# Designing a nanobody against CueR

The target is CueR, a helix-turn-helix transcriptional regulator from Alphaproteobacteria; the sequence used here may cover only one domain. The site is a mostly helical surface with short loops, where hydrophobic side chains lie among charged ones.

Target sequence: MNIGEAAKKSNLPIKTVRFYSDIGLINPKTNENSNYRIFTNQDIEKLLFVGKARKFNFSIEECRELLSLYENRTRSSSEVKKLTLKKIDEIDQKMSELNSLKKELSRVAKSCSGDQRPECPIIGFLANKEN

Starting nanobody (VHH): EVQLVESGGGVVQPGRSLRLSCAASGFTISLSDMHWVRQAPGKGLEWIGNINSFGSTSYNPSLKSLVTISRDDSTNTLYLQMNSLRAEDTAIYYCAREPNPFVYDPDDDDDDDYWGKGTLVTVSS

Here is the predicted structure of the unmutated complex.
Amino acid sequence: MNIGEAAKKSNLPIKTVRFYSDIGLINPKTNENSNYRIFTNQDIEKLLFVGKARKFNFSIEECRELLSLYENRTRSSSEVKKLTLKKIDEIDQKMSELNSLKKELSRVAKSCSGDQRPECPIIGFLANKEN
Amino acid sequence: EVQLVESGGGVVQPGRSLRLSCAASGFTISLSDMHWVRQAPGKGLEWIGNINSFGSTSYNPSLKSLVTISRDDSTNTLYLQMNSLRAEDTAIYYCAREPNPFVYDPDDDDDDDYWGKGTLVTVSS
Repeated sequence: MNIGEAAKKSNLPIKTVRFYSDIGLINPKTNENSNYRIFTNQDIEKLLFVGKARKFNFSIEECRELLSLYENRTRSSSEVKKLTLKKIDEIDQKMSELNSLKKELSRVAKSCSGDQRPECPIIGFLANKEN
Repeated sequence: EVQLVESGGGVVQPGRSLRLSCAASGFTISLSDMHWVRQAPGKGLEWIGNINSFGSTSYNPSLKSLVTISRDDSTNTLYLQMNSLRAEDTAIYYCAREPNPFVYDPDDDDDDDYWGKGTLVTVSS
């Protein structure tokens, strides 16, 4: 099937399907006469799998690893769980950083009068590293 | 309108280092997954690596020791640092914004407007 049909069946934008093929995440065959990509049902299954994994912010290389484990009929669920727990830890670390930034901005905002004066702790903080 | 403009290419001697830049406009690079890709003469595209919206990087295993991807959110610029350059690193280098898989696009597949124009790096003694 062509790229348009593959995009429809995988519920992905055509640009996304093309991008995954361009970077070698999905490797469809090419028609020798036209150089158009030819997608199989197996390619559609991989596209659905990758689309979901990217939604959870697995990296391109993590997606390659997950695809390898998916295609392995004797794959270890412990390997998949390990990758998932690592991703959860990365998300937790980012949440902690964002919470710290939120608290700092909240503190600076409380110290700002919000009037017409040119001096504002918010501006000072953003312009400097020590407010 | 999304635009990506690569720069920093040129002729460089083997063993030297080179830093490529990709100036982005029309979107915020820190909210996107950004990639570097290259195409050597007569070859297909080779993925170099990416930086995701969390700031985490991943690399092509064959290039991991030679390259570093970074970004400067204040200037909306993506960087590729390449070290110990060799003749086989001669290529056109492109930056790319990964298309968002969750945004409906009613238009048919067009040219990839998320690719830059590329910058040529020639490693030659």

Every structure and binding outcome here is computed, not measured. Residues are numbered sequentially along each chain, without an antibody numbering scheme.

At the start, binder His35, Trp47, Pro99 and Trp115 cover a hydrophobic patch formed by target Phe19, Ile23 and Ile60. Beside it, binder Asp33 and Glu98 form salt bridges with target Arg54. Each design is made from, and compared with, the best one so far, which we call the parent.

## CDR2 and position 101 of CDR3

The pair p.Phe54Leu + p.Ser56Phe has no appreciable effect on predicted binding. Both replacements lie in CDR2. Binder Leu54 rests against target Asn57 and Lys94, as the phenylalanine does. Binder Ser56 has no lasting contact, whereas the larger Phe56 reaches target Glu90. Elsewhere, binder Tyr114 gains contact with target Phe19 and a hydrogen bond to target Asp22. Additional contacts, then, need not make a better design. The starting sequence remains the parent.

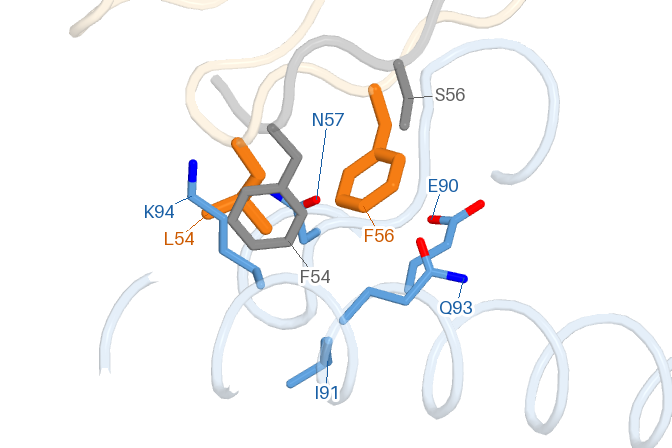
The replacements p.Phe54Leu + p.Ser56Phe, with old side chains in gray, new ones in orange, and target Asn57, Glu90, Ile91, Gln93 and Lys94 in blue. Here and below, any dashes link polar atoms that lie close in one sampled model; only those that persist from model to model count as bonds in the text.

By prediction, p.Ser58Asp + p.Pro101Gln is likely an improvement. In CDR2, binder Ser58 only grazes target Ser59, Ile60 and Glu61. Asp58 settles against this stretch, hydrogen bonding to Ser59 and to the backbone of Ile60 and Glu61. A carboxylate suits such a spot, since backbone NH groups at the start of a helix often lack partners.

In CDR3, binder Pro101 hardly meets the target, while Gln101 hydrogen bonds to target Tyr20 and lies against target Lys55. This design alone cannot divide the credit between the replacements. Both are carried forward.

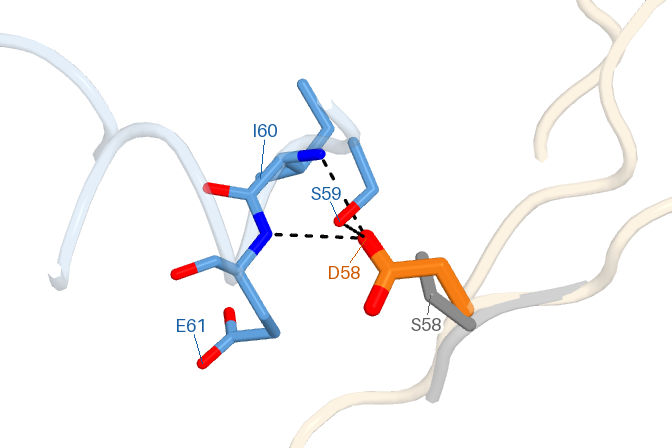
The replacement p.Ser58Asp beside target Ser59, Ile60 and Glu61.

For p.Asn52Asp, the model expects binding to hold. Binder Asn52, in CDR2, only brushes target Asn57, and the aspartate forms a salt bridge with target Lys94. Binder Tyr104 also picks up contacts with target Ala7, Lys8 and Asn11. The new charge pair may do little more than repay the cost of pulling water away from both groups. The parent keeps Asn52.

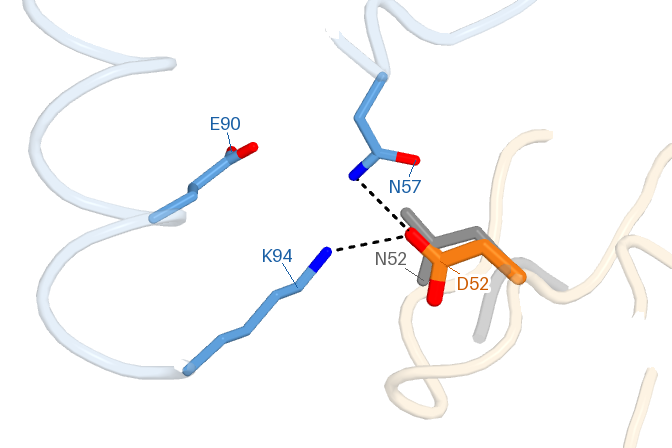
The replacement p.Asn52Asp near target Asn57, Glu90 and Lys94.

If I had to sum up the prediction for p.Ser32Ala + p.Asp58Ser in a word, it'd be worse, and by a wide margin. Binder position 32, in CDR1, has no persistent target contact as either residue. Returning binder position 58 to serine gives up the hydrogen bonds to target Ser59 and the backbone of Ile60 and Glu61. That loss is the probable cause, although an effect of Ala32 on loop shape cannot be excluded. Neither replacement is kept.

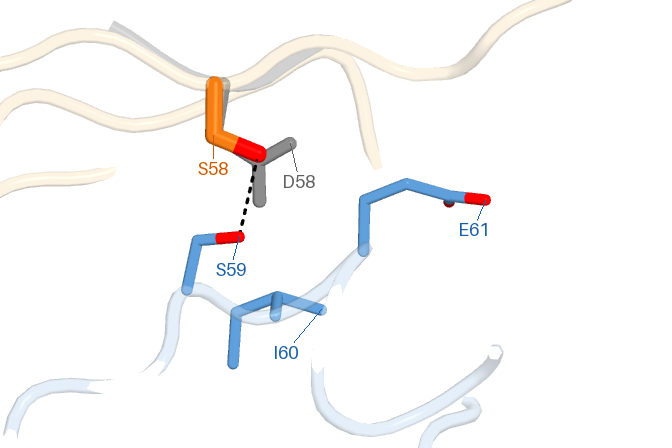
The replacement p.Asp58Ser beside target Ser59, Ile60 and Glu61.

## CDR3 and the surface around target Lys15

What p.Tyr114Asp produces, where the target is concerned, is tighter predicted binding. In the current parent, Tyr114 at the end of CDR3 has no stable hold on the target. Asp114 forms a salt bridge with target Lys15, so matching that positive charge plausibly explains the gain.

Other contacts in the loop change too. Binder Asp109 meets target Ile14 and pairs with target Arg18, while binder Asp111 comes near the like charge of target Asp22. This design becomes the parent.

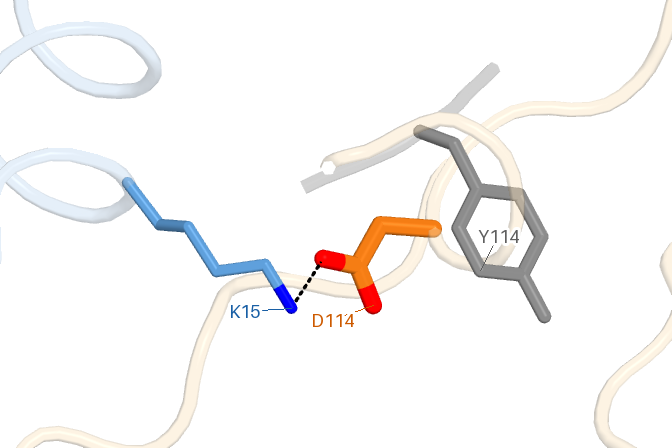
The replacement p.Tyr114Asp with target Lys15.

The pair p.Phe54Leu + p.Gln101Pro leaves modelled binding about the same. In CDR2, binder Leu54 keeps contact with target Lys94 but loses Asn57. In this parent, binder Gln101 lies against target Leu12 and Lys55 and hydrogen bonds to target Tyr20 and the backbone of Gly51; proline merely skims Lys55. Meanwhile, binder Asp108 and Asp111 gain contacts with target Lys15.

Either those gains compensate, or the glutamine contributes little. The latter reading fits Asp58 being the main source of the earlier paired improvement. The parent is unchanged.

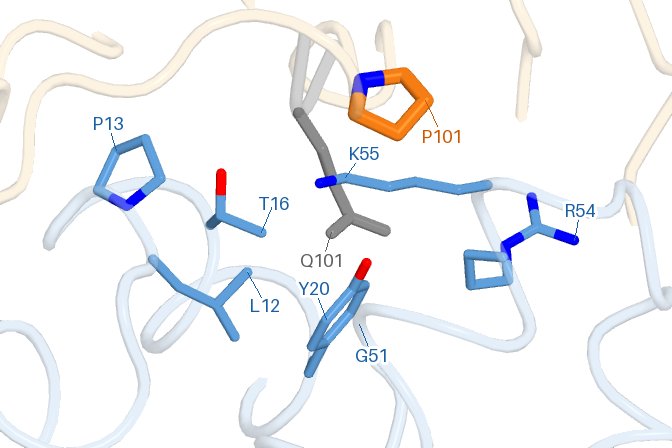
The replacement p.Gln101Pro among target residues including Leu12, Tyr20, Gly51 and Lys55.

The computed result for p.Asp108His is likely a wash. Binder Asp108, in CDR3, forms a salt bridge with target Lys15, whereas the mostly neutral histidine finds no regular partner. The bridge from binder Asp109 to target Arg18 and the backbone hydrogen bond from binder Asp110 to Lys15 also disappear, as does the unfavorable approach of binder Asp111 to target Asp22. This acidic stretch appears able to rearrange at little net cost. Asp108 stays.

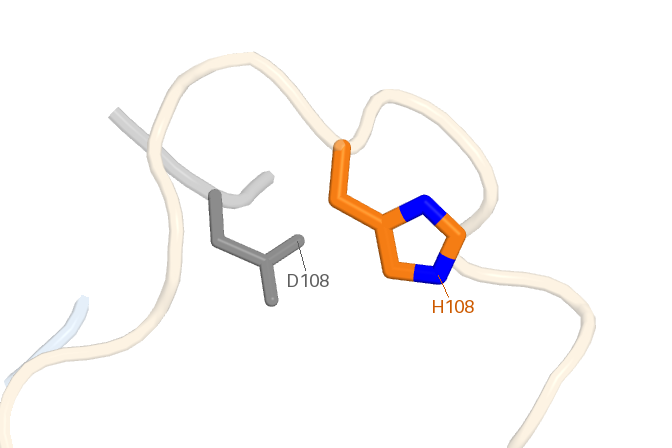
The replacement p.Asp108His, with the old binder laid onto the new pose and no target residue near enough to draw.

## The center of the interface and its CDR2 flank

For p.Asn52His + p.Glu98Ile, the model expects binding to fall sharply. In the parent, Asn52 in CDR2 scarcely reaches target Asn57, while Glu98 at the base of CDR3 lies against target Phe19 and pairs with target Arg54. The variant cannot be placed reliably on the target, so its contacts are unknown.

Isoleucine cannot balance an arginine's charge, which makes the loss of Glu98 a reasonable suspect. However, the bulkier His52 could also be responsible. Both replacements are discarded.

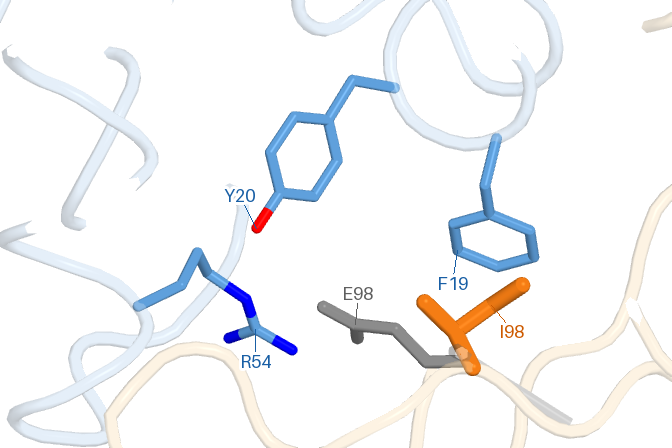
The replacement p.Glu98Ile, with the variant laid onto the earlier design's pose, near target Phe19, Tyr20 and Arg54.

In a word, the prediction for p.Tyr59Arg is neutral. Binder position 59, in CDR2, makes only glancing contact with target Glu61 as either tyrosine or arginine. Opposite charges need suitable geometry to form a salt bridge, and none appears here. The parent retains Tyr59.

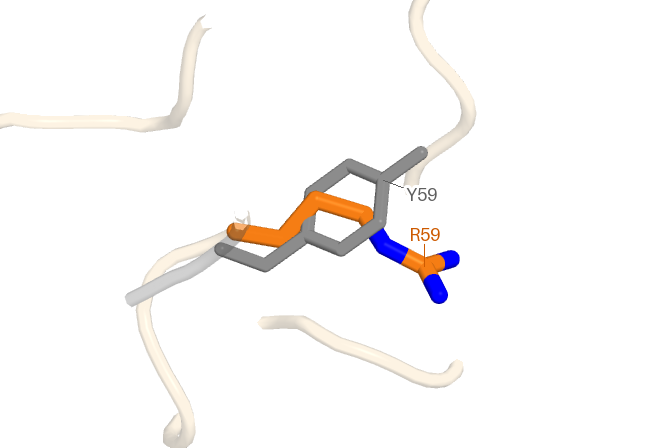
The replacement p.Tyr59Arg, with no target residue close enough to be shown.

What p.His35Ile produces is much weaker predicted binding. Binder His35, in CDR1, sits against target Phe19 and Ile60; with isoleucine, no trustworthy arrangement of the complex emerges. Because this is a single replacement, the loss belongs to position 35.

A hydrophobic patch evidently does not welcome every hydrophobic side chain. Histidine's flat ring may fit where a branched chain cannot, or its polar groups may support the nanobody's own structure. His35 stays.

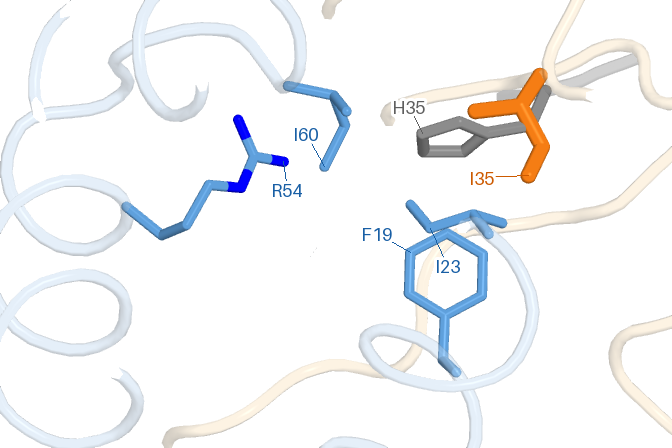
The replacement p.His35Ile with target Phe19, Ile23, Arg54 and Ile60.

## The edges of the interface

The charge reversal p.Asp110Lys has essentially no effect on computed binding. Binder Asp110, in CDR3, has a backbone hydrogen bond with target Lys15, which Lys110 only grazes. The salt bridges from binder Asp108 and Asp109 to target Lys15 and Arg18 are lost, but binder Asp111 is also no longer close to target Asp22. As at position 108, these contacts seem individually dispensable. The replacement is not adopted.

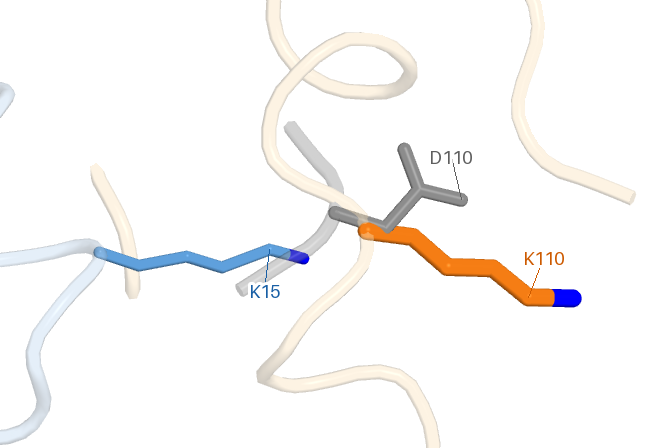
The replacement p.Asp110Lys beside target Lys15.

According to the model, p.Phe54Trp is likely an improvement. Binder Trp54 preserves the CDR2 contacts with target Asn57 and Lys94 and extends to target Ile91. The larger indole ring probably buries nonpolar surface that neither phenylalanine nor leucine covers well. Trp54 joins the parent.

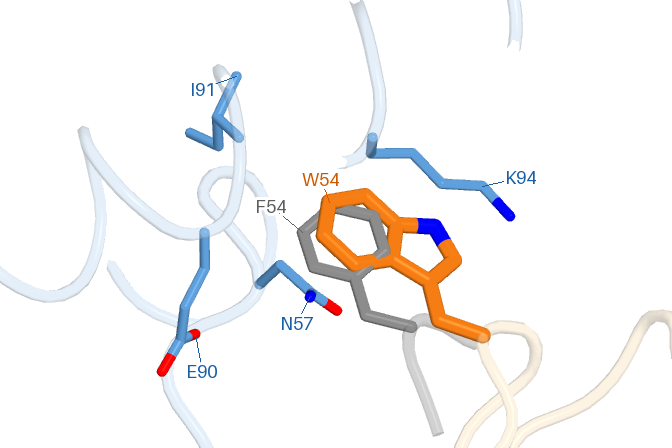
The replacement p.Phe54Trp with target Asn57, Glu90, Ile91 and Lys94.

For p.Asn50Tyr + p.Trp54Gln, binding is expected to fall. Binder Asn50, in CDR2, hardly engages target Arg54 and Ile60, whereas Tyr50 hydrogen bonds to the former and leans on the latter. Binder Gln54, however, loses target Ile91 and only brushes Asn57 and Lys94. Exchanging a broad ring for a smaller polar chain may outweigh the tyrosine's new contacts, though the effect of Tyr50 alone is unknown. The parent stands.

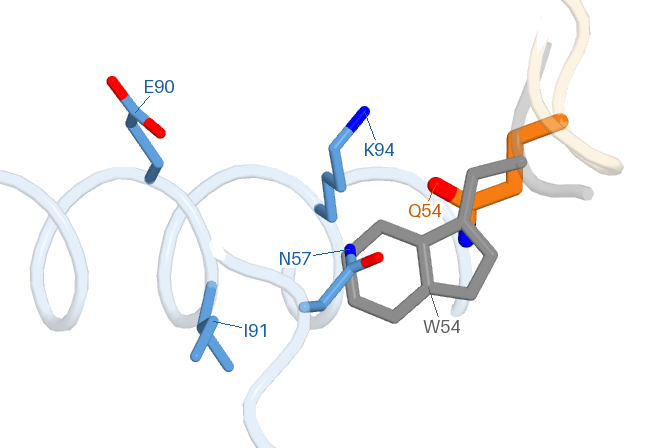
The replacement p.Trp54Gln with target Asn57, Glu90, Ile91 and Lys94.

Summed up in a word, the modelled outcome of p.Trp54Leu is worse. Binder Leu54 still touches target Lys94 but gives up Asn57 and Ile91. Leucine roughly matches phenylalanine in the earlier paired designs, yet falls short of tryptophan here. This suggests that the position rewards size and reach, and that hydrophobicity alone is insufficient. Trp54 is retained.

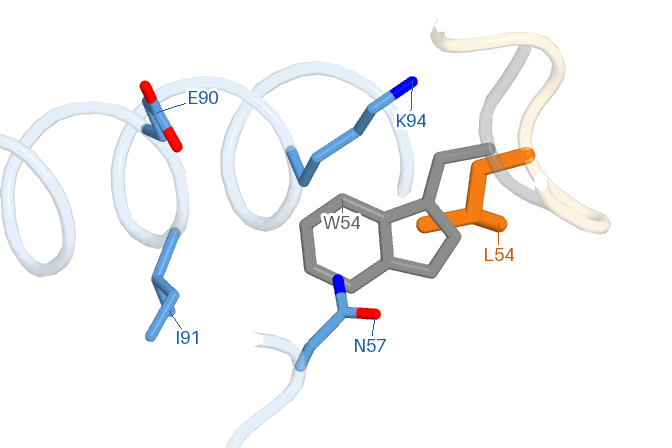
The replacement p.Trp54Leu with target Asn57, Glu90, Ile91 and Lys94.

What p.Gln101Val produces is practically unaltered predicted binding. In CDR3, binder Val101 stays against target Lys55 but loses the glutamine's contact with target Leu12 and its hydrogen bond to the backbone of target Gly51. Together with the proline result, this points to a tolerant position. The parent keeps Gln101.

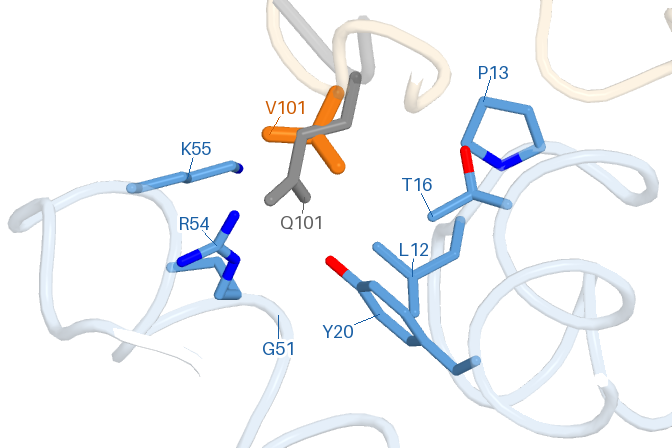
The replacement p.Gln101Val among target residues including Leu12, Tyr20, Gly51 and Lys55.

## The whole interface

The best design carries p.Phe54Trp + p.Ser58Asp + p.Pro101Gln + p.Tyr114Asp. It is predicted to bind far better than the starting nanobody, with moderate confidence in the modelled interface.

Final sequence: EVQLVESGGGVVQPGRSLRLSCAASGFTISLSDMHWVRQAPGKGLEWIGNINSWGSTDYNPSLKSLVTISRDDSTNTLYLQMNSLRAEDTAIYYCAREPNQFVYDPDDDDDDDDWGKGTLVTVSS

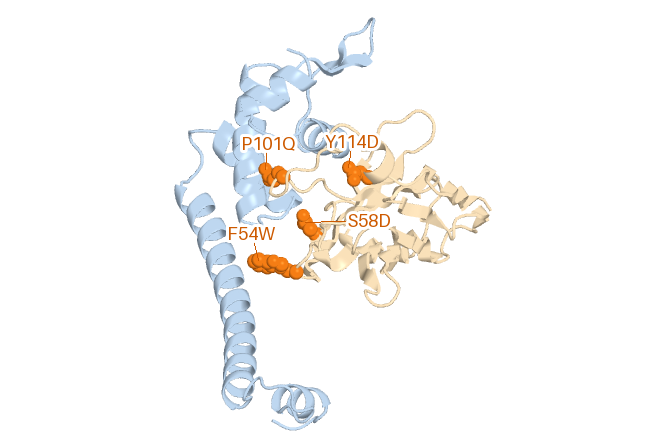
The final complex, with the target in pale blue, the binder in pale orange, and side chains that differ from the start as orange spheres.

At the center, the predictions favor keeping binder His35 against target Phe19 and Ile60, and acidic residues at binder positions 33 and 98 beside target Arg54. Binder Trp47, Pro99 and Trp115 complete the cover over the hydrophobic patch, although these residues, like Asp33, are untested by replacement.

Around that center, they favor a large aromatic residue at binder position 54 to reach target Ile91, an aspartate at 58 to hydrogen bond with the target's Ser59 to Glu61 stretch, and an aspartate at 114 to pair with target Lys15. Binder positions 59, 101, 108 and 110 tolerate the replacements tried.

The predictions argue against isoleucine at binder position 35 and smaller side chains at 54. On the less direct evidence of paired replacements, they also argue against removing the carboxylate at 58 or 98.